The target was 2,3-dihydroxybenzoate-2,3-dehydrogenase from Gammaproteobacteria, or possibly a single domain of it. Its site was a largely hydrophobic stretch of β-strands flanked by helices and loops, and its partner was a 71-residue minibinder.

Target sequence: MDVADAAQVAQVCQRLLAETERLDVLVNAAGILRMGATDQLSKEDWQQTFAVNVGGAFNLFQQTMNQFRRQRGGAIVTVASDAAHTPRIGMSAYGASKAALKSLALSVGLELAGSGVRCNVVSPGSTDTDMQRTLWVSDDAEEQRIRGFWRAV

Starting binder: SNPNAKIMLFIQDLSAPDIVEGLGMALKLMERDLGVSAEAIRGVIKDIYEQVKDDPEQLKGYYKMLEYYNQ

In silico complex, binder last:
Amino acid sequence: MDVADAAQVAQVCQRLLAETERLDVLVNAAGILRMGATDQLSKEDWQQTFAVNVGGAFNLFQQTMNQFRRQRGGAIVTVASDAAHTPRIGMSAYGASKAALKSLALSVGLELAGSGVRCNVVSPGSTDTDMQRTLWVSDDAEEQRIRGFWRAV
Amino acid sequence: SNPNAKIMLFIQDLSAPDIVEGLGMALKLMERDLGVSAEAIRGVIKDIYEQVKDDPEQLKGYYKMLEYYNQ
């Protein structure tokens, strides 16, 4: 599933929510990374980064917030990034998108606060790790694009 | 904890280091702070494995995610 596609998100969320009376946790770990110096990053990479990392979250929130309100409880966990405020070479679009994502998630948390819903943002990369400096996927071909899945337990 | 927790989880790139670390952190938070049962977490972990098992880079991310979760 492509979280940037609002119709796909709506269709999948409506199907899953019809199968249950309660949603206990929504985890948004969907995201993409497009590397590039800011003056060399293609418009398409910039747009796709925001479409997935921010638009995808917006689509998920739009489809789930009413369920959380009706049930008066549950939790949302949003995976942002330390790149939102600690810049890394080649990550301007990603970092900007994760800053926007964090702001959006916090706004949703405020809107749901009266319903007893817990909204948490986790920001990985706060520890200095070699994985972030050396283990980037160098391949950004289309076949690596999107792996979405569902779990209802 | 709630052994029947209903969890919707979305991932798109389990080879990106931030996503790997963040998902491990999220699983820990769910178990420790949100009361999701160990059984439900194991189910989520199994579902993630089934999604990525045929992609070597994402499978490496999967095992690294487990390291973060088990810290």
């Amino acid at each position: 599933m492509d979280v940037a596609d609002a119709a796909q998100v709506a269709q999948v969320c409506q199907r899953l929510l019809a199968e249950t009376e309660r949603l206990d946790v929504l985890v948004n770990a969907a995201g993409i990374l497009r590397m590039g110096a800011t003056d060399q990053l293609s418009k398409e990479d910039w747009q796709q980064t925001f479409a997935v990392n921010v638009g995808g979250a917006f689509n998920l929130f739009q489809q789930t917030m009413n369920q959380f309100r009706r049930q008066r409880g549950g939790a949302i966990v949003t995976v942002a990034s330390d790149a939102a405020h600690t810049p890394r070479i080649g990550m301007s679009a990603y970092g900007a998108s994760k800053a926007a994502l964090k702001s959006l998630a916090l706004s949703v948390g405020l809107e749901l606060a009266g319903s007893g819903v817990r909204c948490n943002v986790v920001s990985p990369g706060s520890t200095d790790t070699d994985m972030q400096r050396t283990l980037w996927v160098s391949d950004d071909a289309e076949e690596q694009r999107i792996r979405g899945f569902w779990r209802a337990v | 904890s709630n052994p029947n927790a209903k969890i919707m989880l979305f991932i798109q790139d389990l080879s990106a280091p931030d996503i790997v670390e963040g998902l491990g952190m999220a699983l820990k938070l769910m178990e420790r702070d949100l009361g999701v049962s160990a059984e439900a977490i194991r189910g989520v972990i199994k579902d993630i494995y089934e999604q990525v098992k045929d992609d070597p880079e994402q499978l490496k991310g999967y095992y690294k995610m487990l390291e973060y979760y088990n810290q």

All structures and binding effects described here were computed, not measured. Each step made one or two swaps in the incumbent, the best design up to that point.

The first step combined D18H and V44W. Binder Asp18, in the first helix, hydrogen-bonded to target Ser81 and lay against Tyr94 and Pro124; binder Val44, in the second, touched target Arg151. The model reported greatly impaired binding. The binder shifted, with His18 keeping only target Tyr94 and Trp44 finding no lasting partner. Either the lost hydrogen bond or the added bulk could have been responsible.

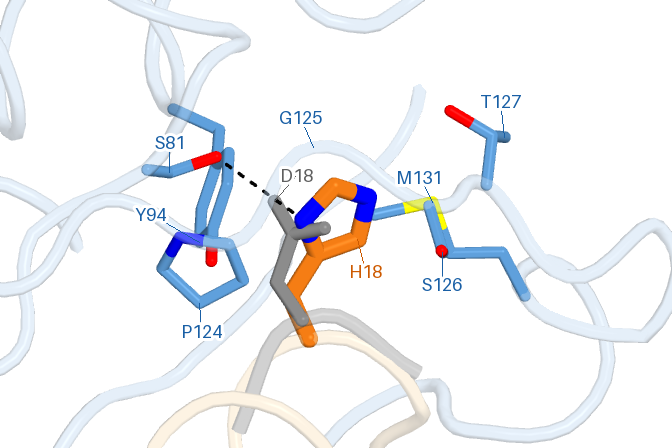
D18H near target Ser81, Tyr94 and Pro124, with the old side chain gray, the new one orange and target residues blue. Each close-up shows one of several predicted models, with close polar atoms joined by dashes; a bond that most other predictions lack is treated as absent in the text.

K64E reversed a charge in the binder's third helix, where Lys64 grazed target Met131. Following this swap, the binder was predicted to bind more strongly, and it became the incumbent. Glu64 had no persistent target contact, so the contacts left the gain unexplained.

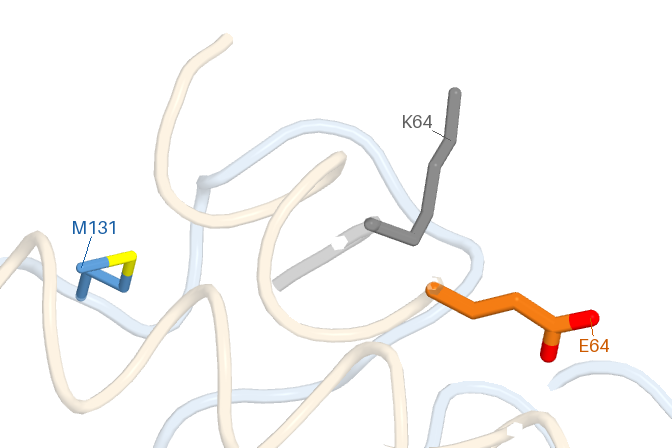
K64E beside target Met131.

G43A added a methyl group to binder Gly43, a second-helix residue with no regular target partner. The modelled complex was about equally stable, and the incumbent stayed. Alanine likewise remained off the interface, which probably explained the indifference.

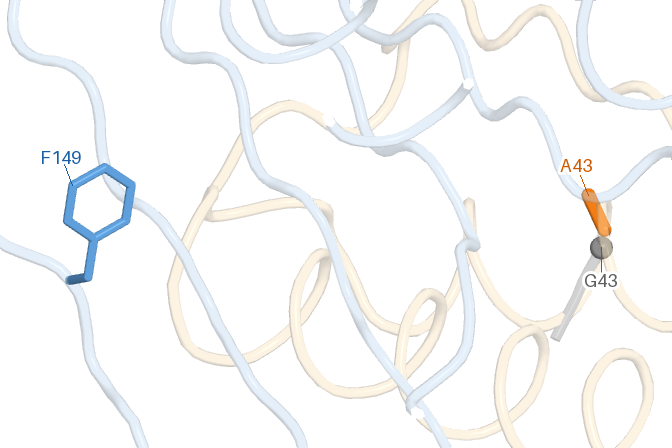
G43A with target Phe149.

G22S and A26L enlarged two small residues in the binder's first helix. Gly22 skimmed target Val79, Val122 and Pro124, while Ala26 skimmed target Val27, Val77 and Val79. Assessed computationally, the pair fell far short of the incumbent. The serine met target Pro124 and the leucine Val77, but contacts with target Leu17, Gly31 and Leu33 disappeared. This helix face probably had little room to spare.

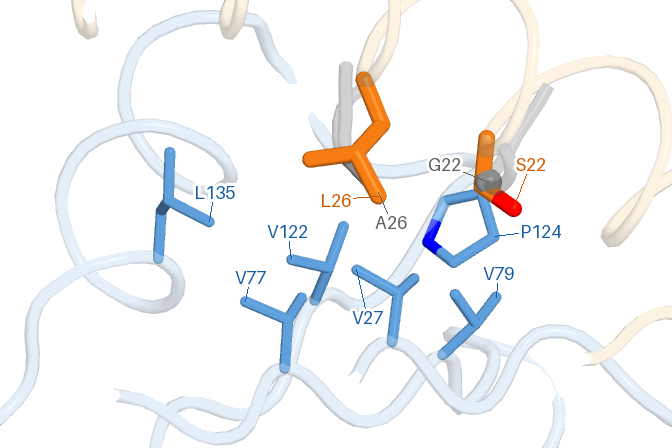
G22S and A26L among target Val27, Val77, Val79, Val122 and Pro124.

L23Y replaced binder Leu23, which rested on target Ala29 from the same helix. The computed call was far worse. Tyrosine still touched Ala29, but the binder moved and its Gln12 lost a hydrogen bond to the target's Val3 backbone. The larger, rigid ring presumably fitted poorly.

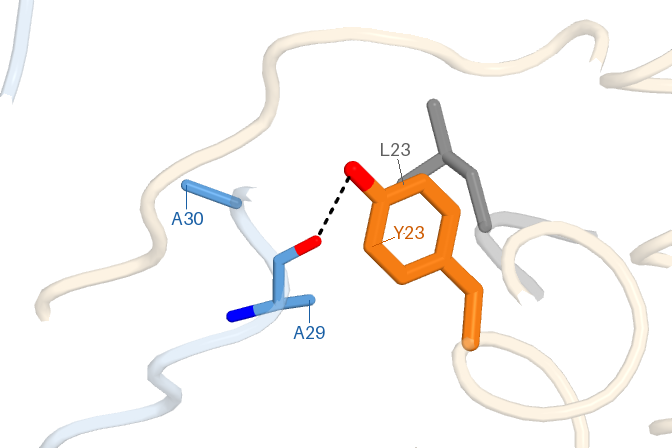
L23Y next to target Ala29 and Ala30.

V44F returned to binder Val44, which had no steady target partner in the incumbent. The model gave severely impaired binding. Phenylalanine found no partner either, but the binder resettled, gaining a contact with target Val25 and losing others with Leu17 and Pro124. Together with the earlier tryptophan, this suggested that aromatic bulk here disturbed the binder's own packing.

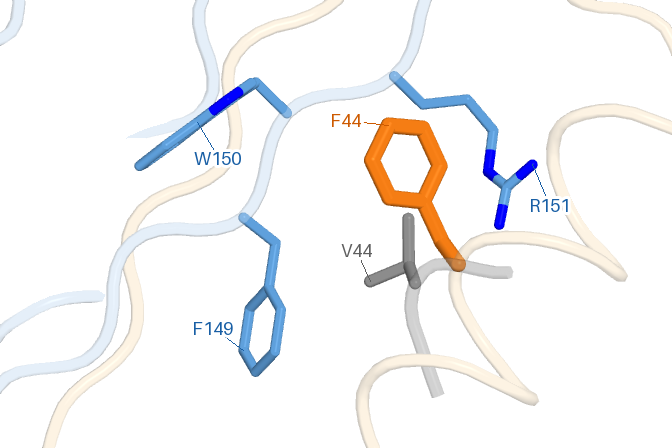
V44F with target Phe149, Trp150 and Arg151.

Next came I11A and M30L. Binder Ile11, in a loop, brushed target Ala29 and Ala30, while first-helix Met30 covered target Val25 and Val27. Following these swaps, predicted binding was weaker. Both replacements kept those contacts, although binder Ala16 lost target Leu33. Altered packing within the binder was plausible, but neither swap was tested alone.

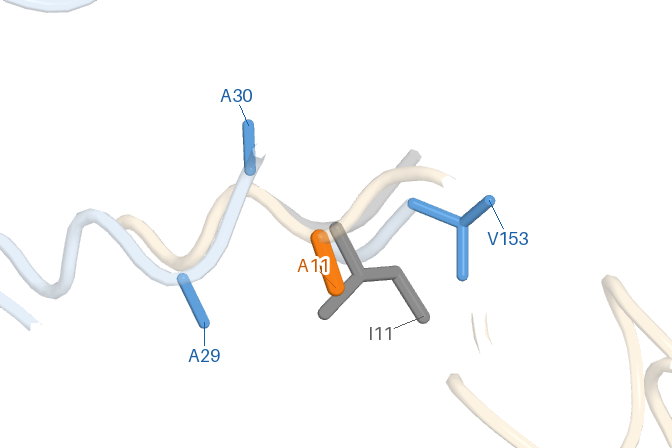
I11A near target Ala29, Ala30 and Val153.

A16D and L29I changed binder Ala16, a loop residue touching target Leu33, and first-helix Leu29, which leaned on target Asn120. The resulting complex was computed to be more stable, and both swaps were carried forward. Asp16 packed against and hydrogen-bonded to target Tyr94, whereas Ile29 only grazed target Val122. The repositioned binder also added contacts with target Ala29, Ser81 and Ser126, losing Gly31. A carboxylate suits a tyrosine hydroxyl, offering a possible explanation, though the credit belonged to the pair.

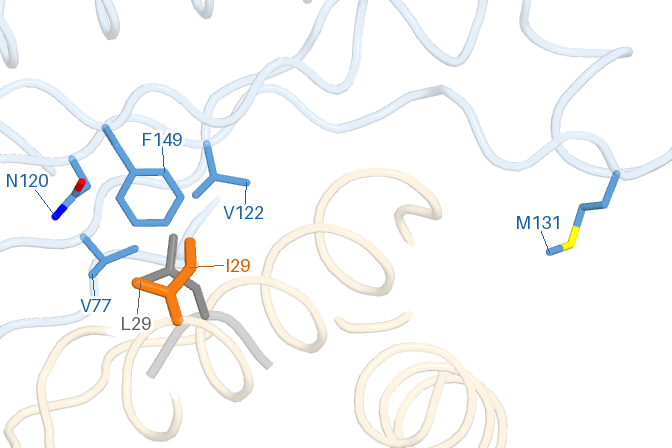
L29I with target Val77, Asn120 and Val122.

F10Y added a hydroxyl to Phe10 on the binder's strand, whose ring sat among target Met1, Val3, Leu26 and Leu60. On assessment, this binder was predicted to underperform the incumbent. Tyrosine hydrogen-bonded to the target's Met1 backbone and reached Arg147 and Gly148, but left Leu26 and Leu60 as the binder shifted. That greasy pocket apparently disfavored a polar tip.

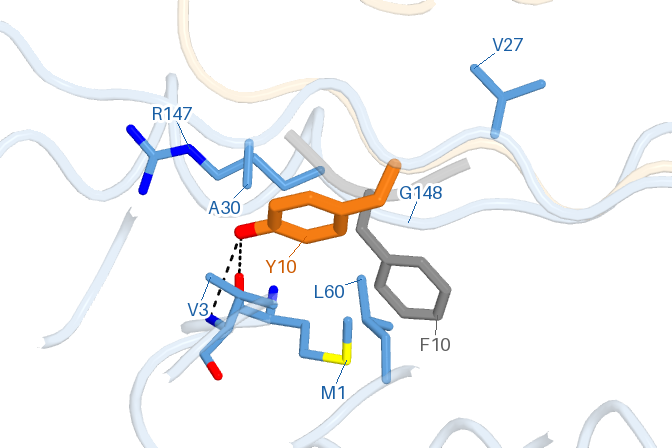
F10Y among target Met1, Val3, Leu60, Arg147 and Gly148.

E21N shortened and neutralized binder Glu21, which extended from the first helix to target Pro124 and hydrogen-bonded to Thr127 and the backbone of Gly125 and Ser126. The predicted verdict was worse. Asparagine scarcely touched that loop, probably for lack of reach.

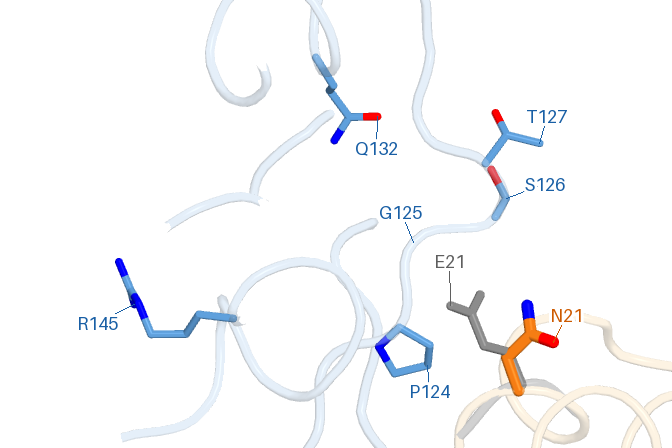
E21N beside target Pro124, Gly125, Ser126 and Thr127.

I19N and M25K made the binder's first helix more polar. Ile19 had contacted target Ala29, and Met25 target Val122 and Pro124. The model returned impaired binding. The asparagine bonded to the target's Gly31 backbone, the lysine kept only Val122, and binder Asp18 lost its salt bridge to target Arg88 as the pose changed. The new hydrogen bond seemingly could not repay those losses.

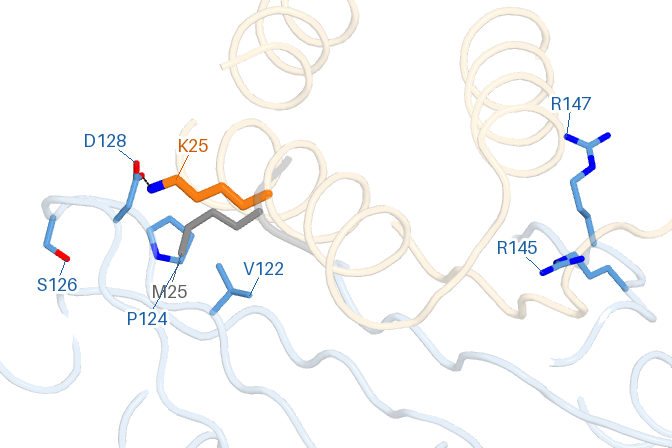
M25K near target Val122 and Pro124.

K6I altered Lys6 on the binder's strand, whose backbone paired with target Asp24 and Val25. The binder was expected to bind about as strongly as before, so the incumbent stood. Isoleucine preserved the pairing and touched target Thr20, while contacts with target Asp2 and Val3 lapsed elsewhere. Gains and losses may have cancelled.

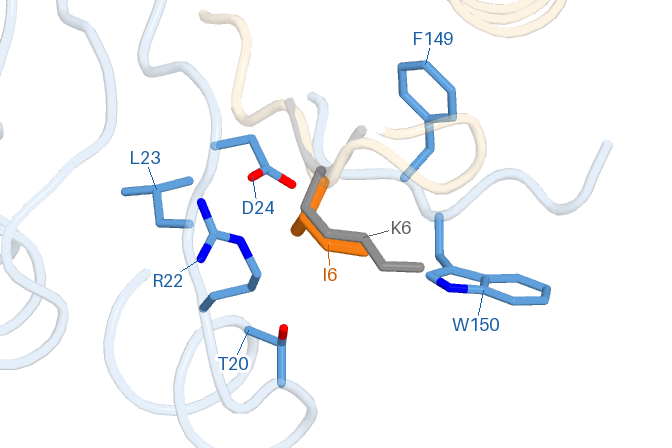
K6I with target Thr20, Leu23 and Asp24.

L9V and E21I changed binder Leu9, a strand residue lying on target Val27, and Glu21, with its hold on the target's Pro124 loop. Following these swaps, the modelled complex was less stable. The valine retained target Val27 and gained backbone pairing with Phe149; the isoleucine kept only Pro124. A reduced grip on the loop was a likely contributor, though the effects could not be separated.

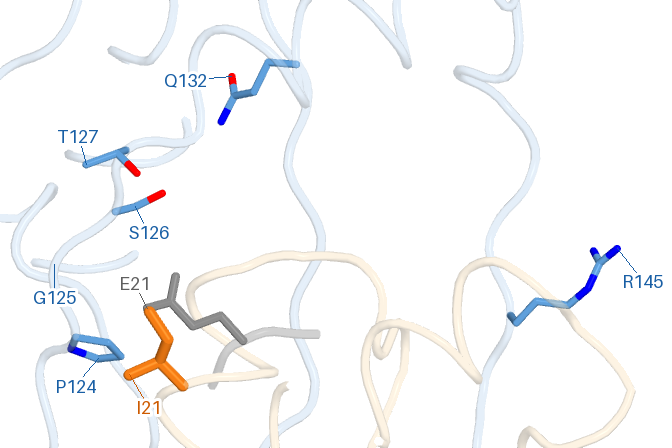
E21I beside target Pro124, Gly125, Ser126 and Thr127.

M8Y replaced binder Met8, which projected from the strand among target Cys13, Leu16, Leu17 and Leu23. Assessed in the model, it underperformed the incumbent. Tyrosine hydrogen-bonded to the target's Leu16 backbone but lost Cys13, and binder Phe10 lost target Val3. Flexible methionine probably followed the pocket's shape better.

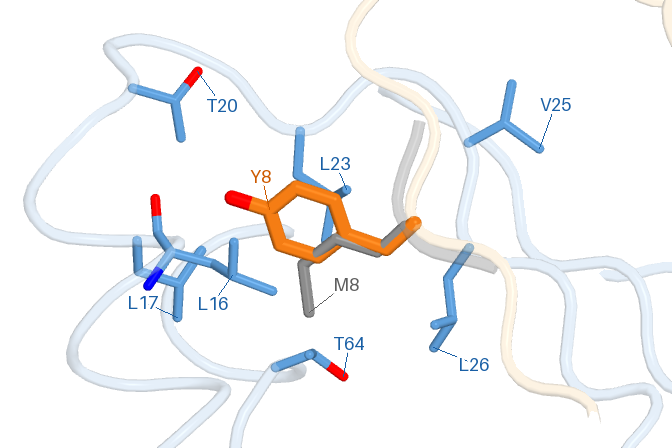
M8Y among target Leu16, Leu17 and Leu23.

G43P put proline at binder Gly43, still clear of the target. The computed call was better, making this the incumbent. Proline made no lasting contact itself, but binder Ala26 settled onto target Val77, while contacts from binder Ile7 to target Val25 and from Glu21 to target Ser126 dropped out. A stiffer backbone might have helped; the contacts gave no clear reason.

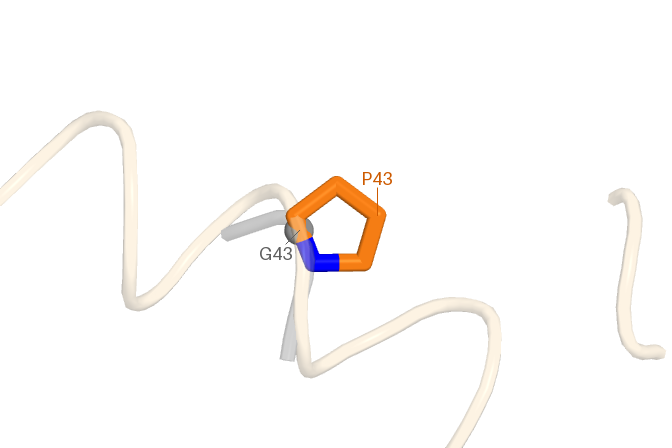
G43P, with no target residue near enough to draw.

E21Y placed a ring at binder Glu21, which now touched target Pro124 and hydrogen-bonded to Thr127. The model showed essentially unaltered binding, and glutamate stayed. Tyrosine lay against target Thr129 instead, suggesting that a long side chain could engage this loop in different ways.

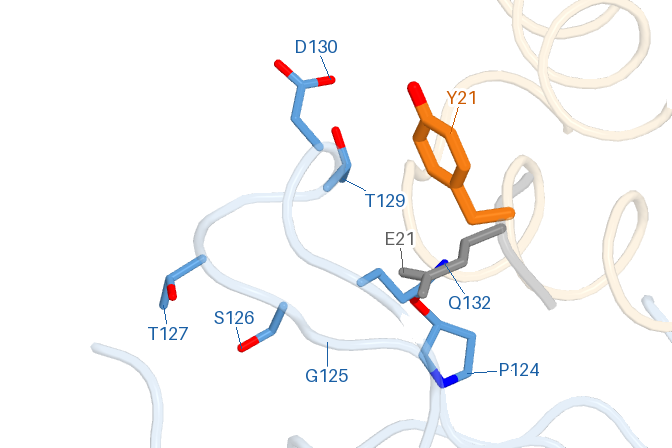
E21Y near target Pro124, Thr127 and Thr129.

The best design carried K64E, A16D, L29I and G43P. It was predicted to bind far better than the starting binder, with a confidently modelled interface.

Final binder: SNPNAKIMLFIQDLSDPDIVEGLGMALKIMERDLGVSAEAIRPVIKDIYEQVKDDPEQLKGYYEMLEYYNQ

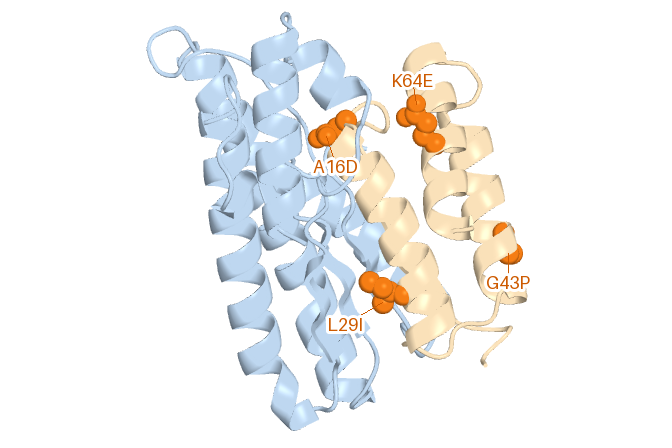
The final complex, with the target pale blue, the binder pale orange and the changed side chains as orange spheres.

The predictions favored a binder strand whose backbone, at positions 6, 8 and 10, paired along target Asp24 to Ala30. Flexible Met8 and nonpolar Phe10 on that strand filled hydrophobic pockets better than tyrosine did. The binder's first helix fared best with aliphatic or methionine side chains at 19, 23, 25 and 30, and small ones at 22 and 26, although most of that evidence came from paired swaps.

At the polar edge, the favored design set Asp16 and Asp18 against the target patch of Ser81, Arg88 and Tyr94, with a long side chain at binder position 21 reaching the Pro124 loop. Away from the interface, the predictions preferred binder Pro43 and Glu64. They argued most strongly against aromatic bulk at binder positions 23 and 44, and against enlarging 22 and 26 together.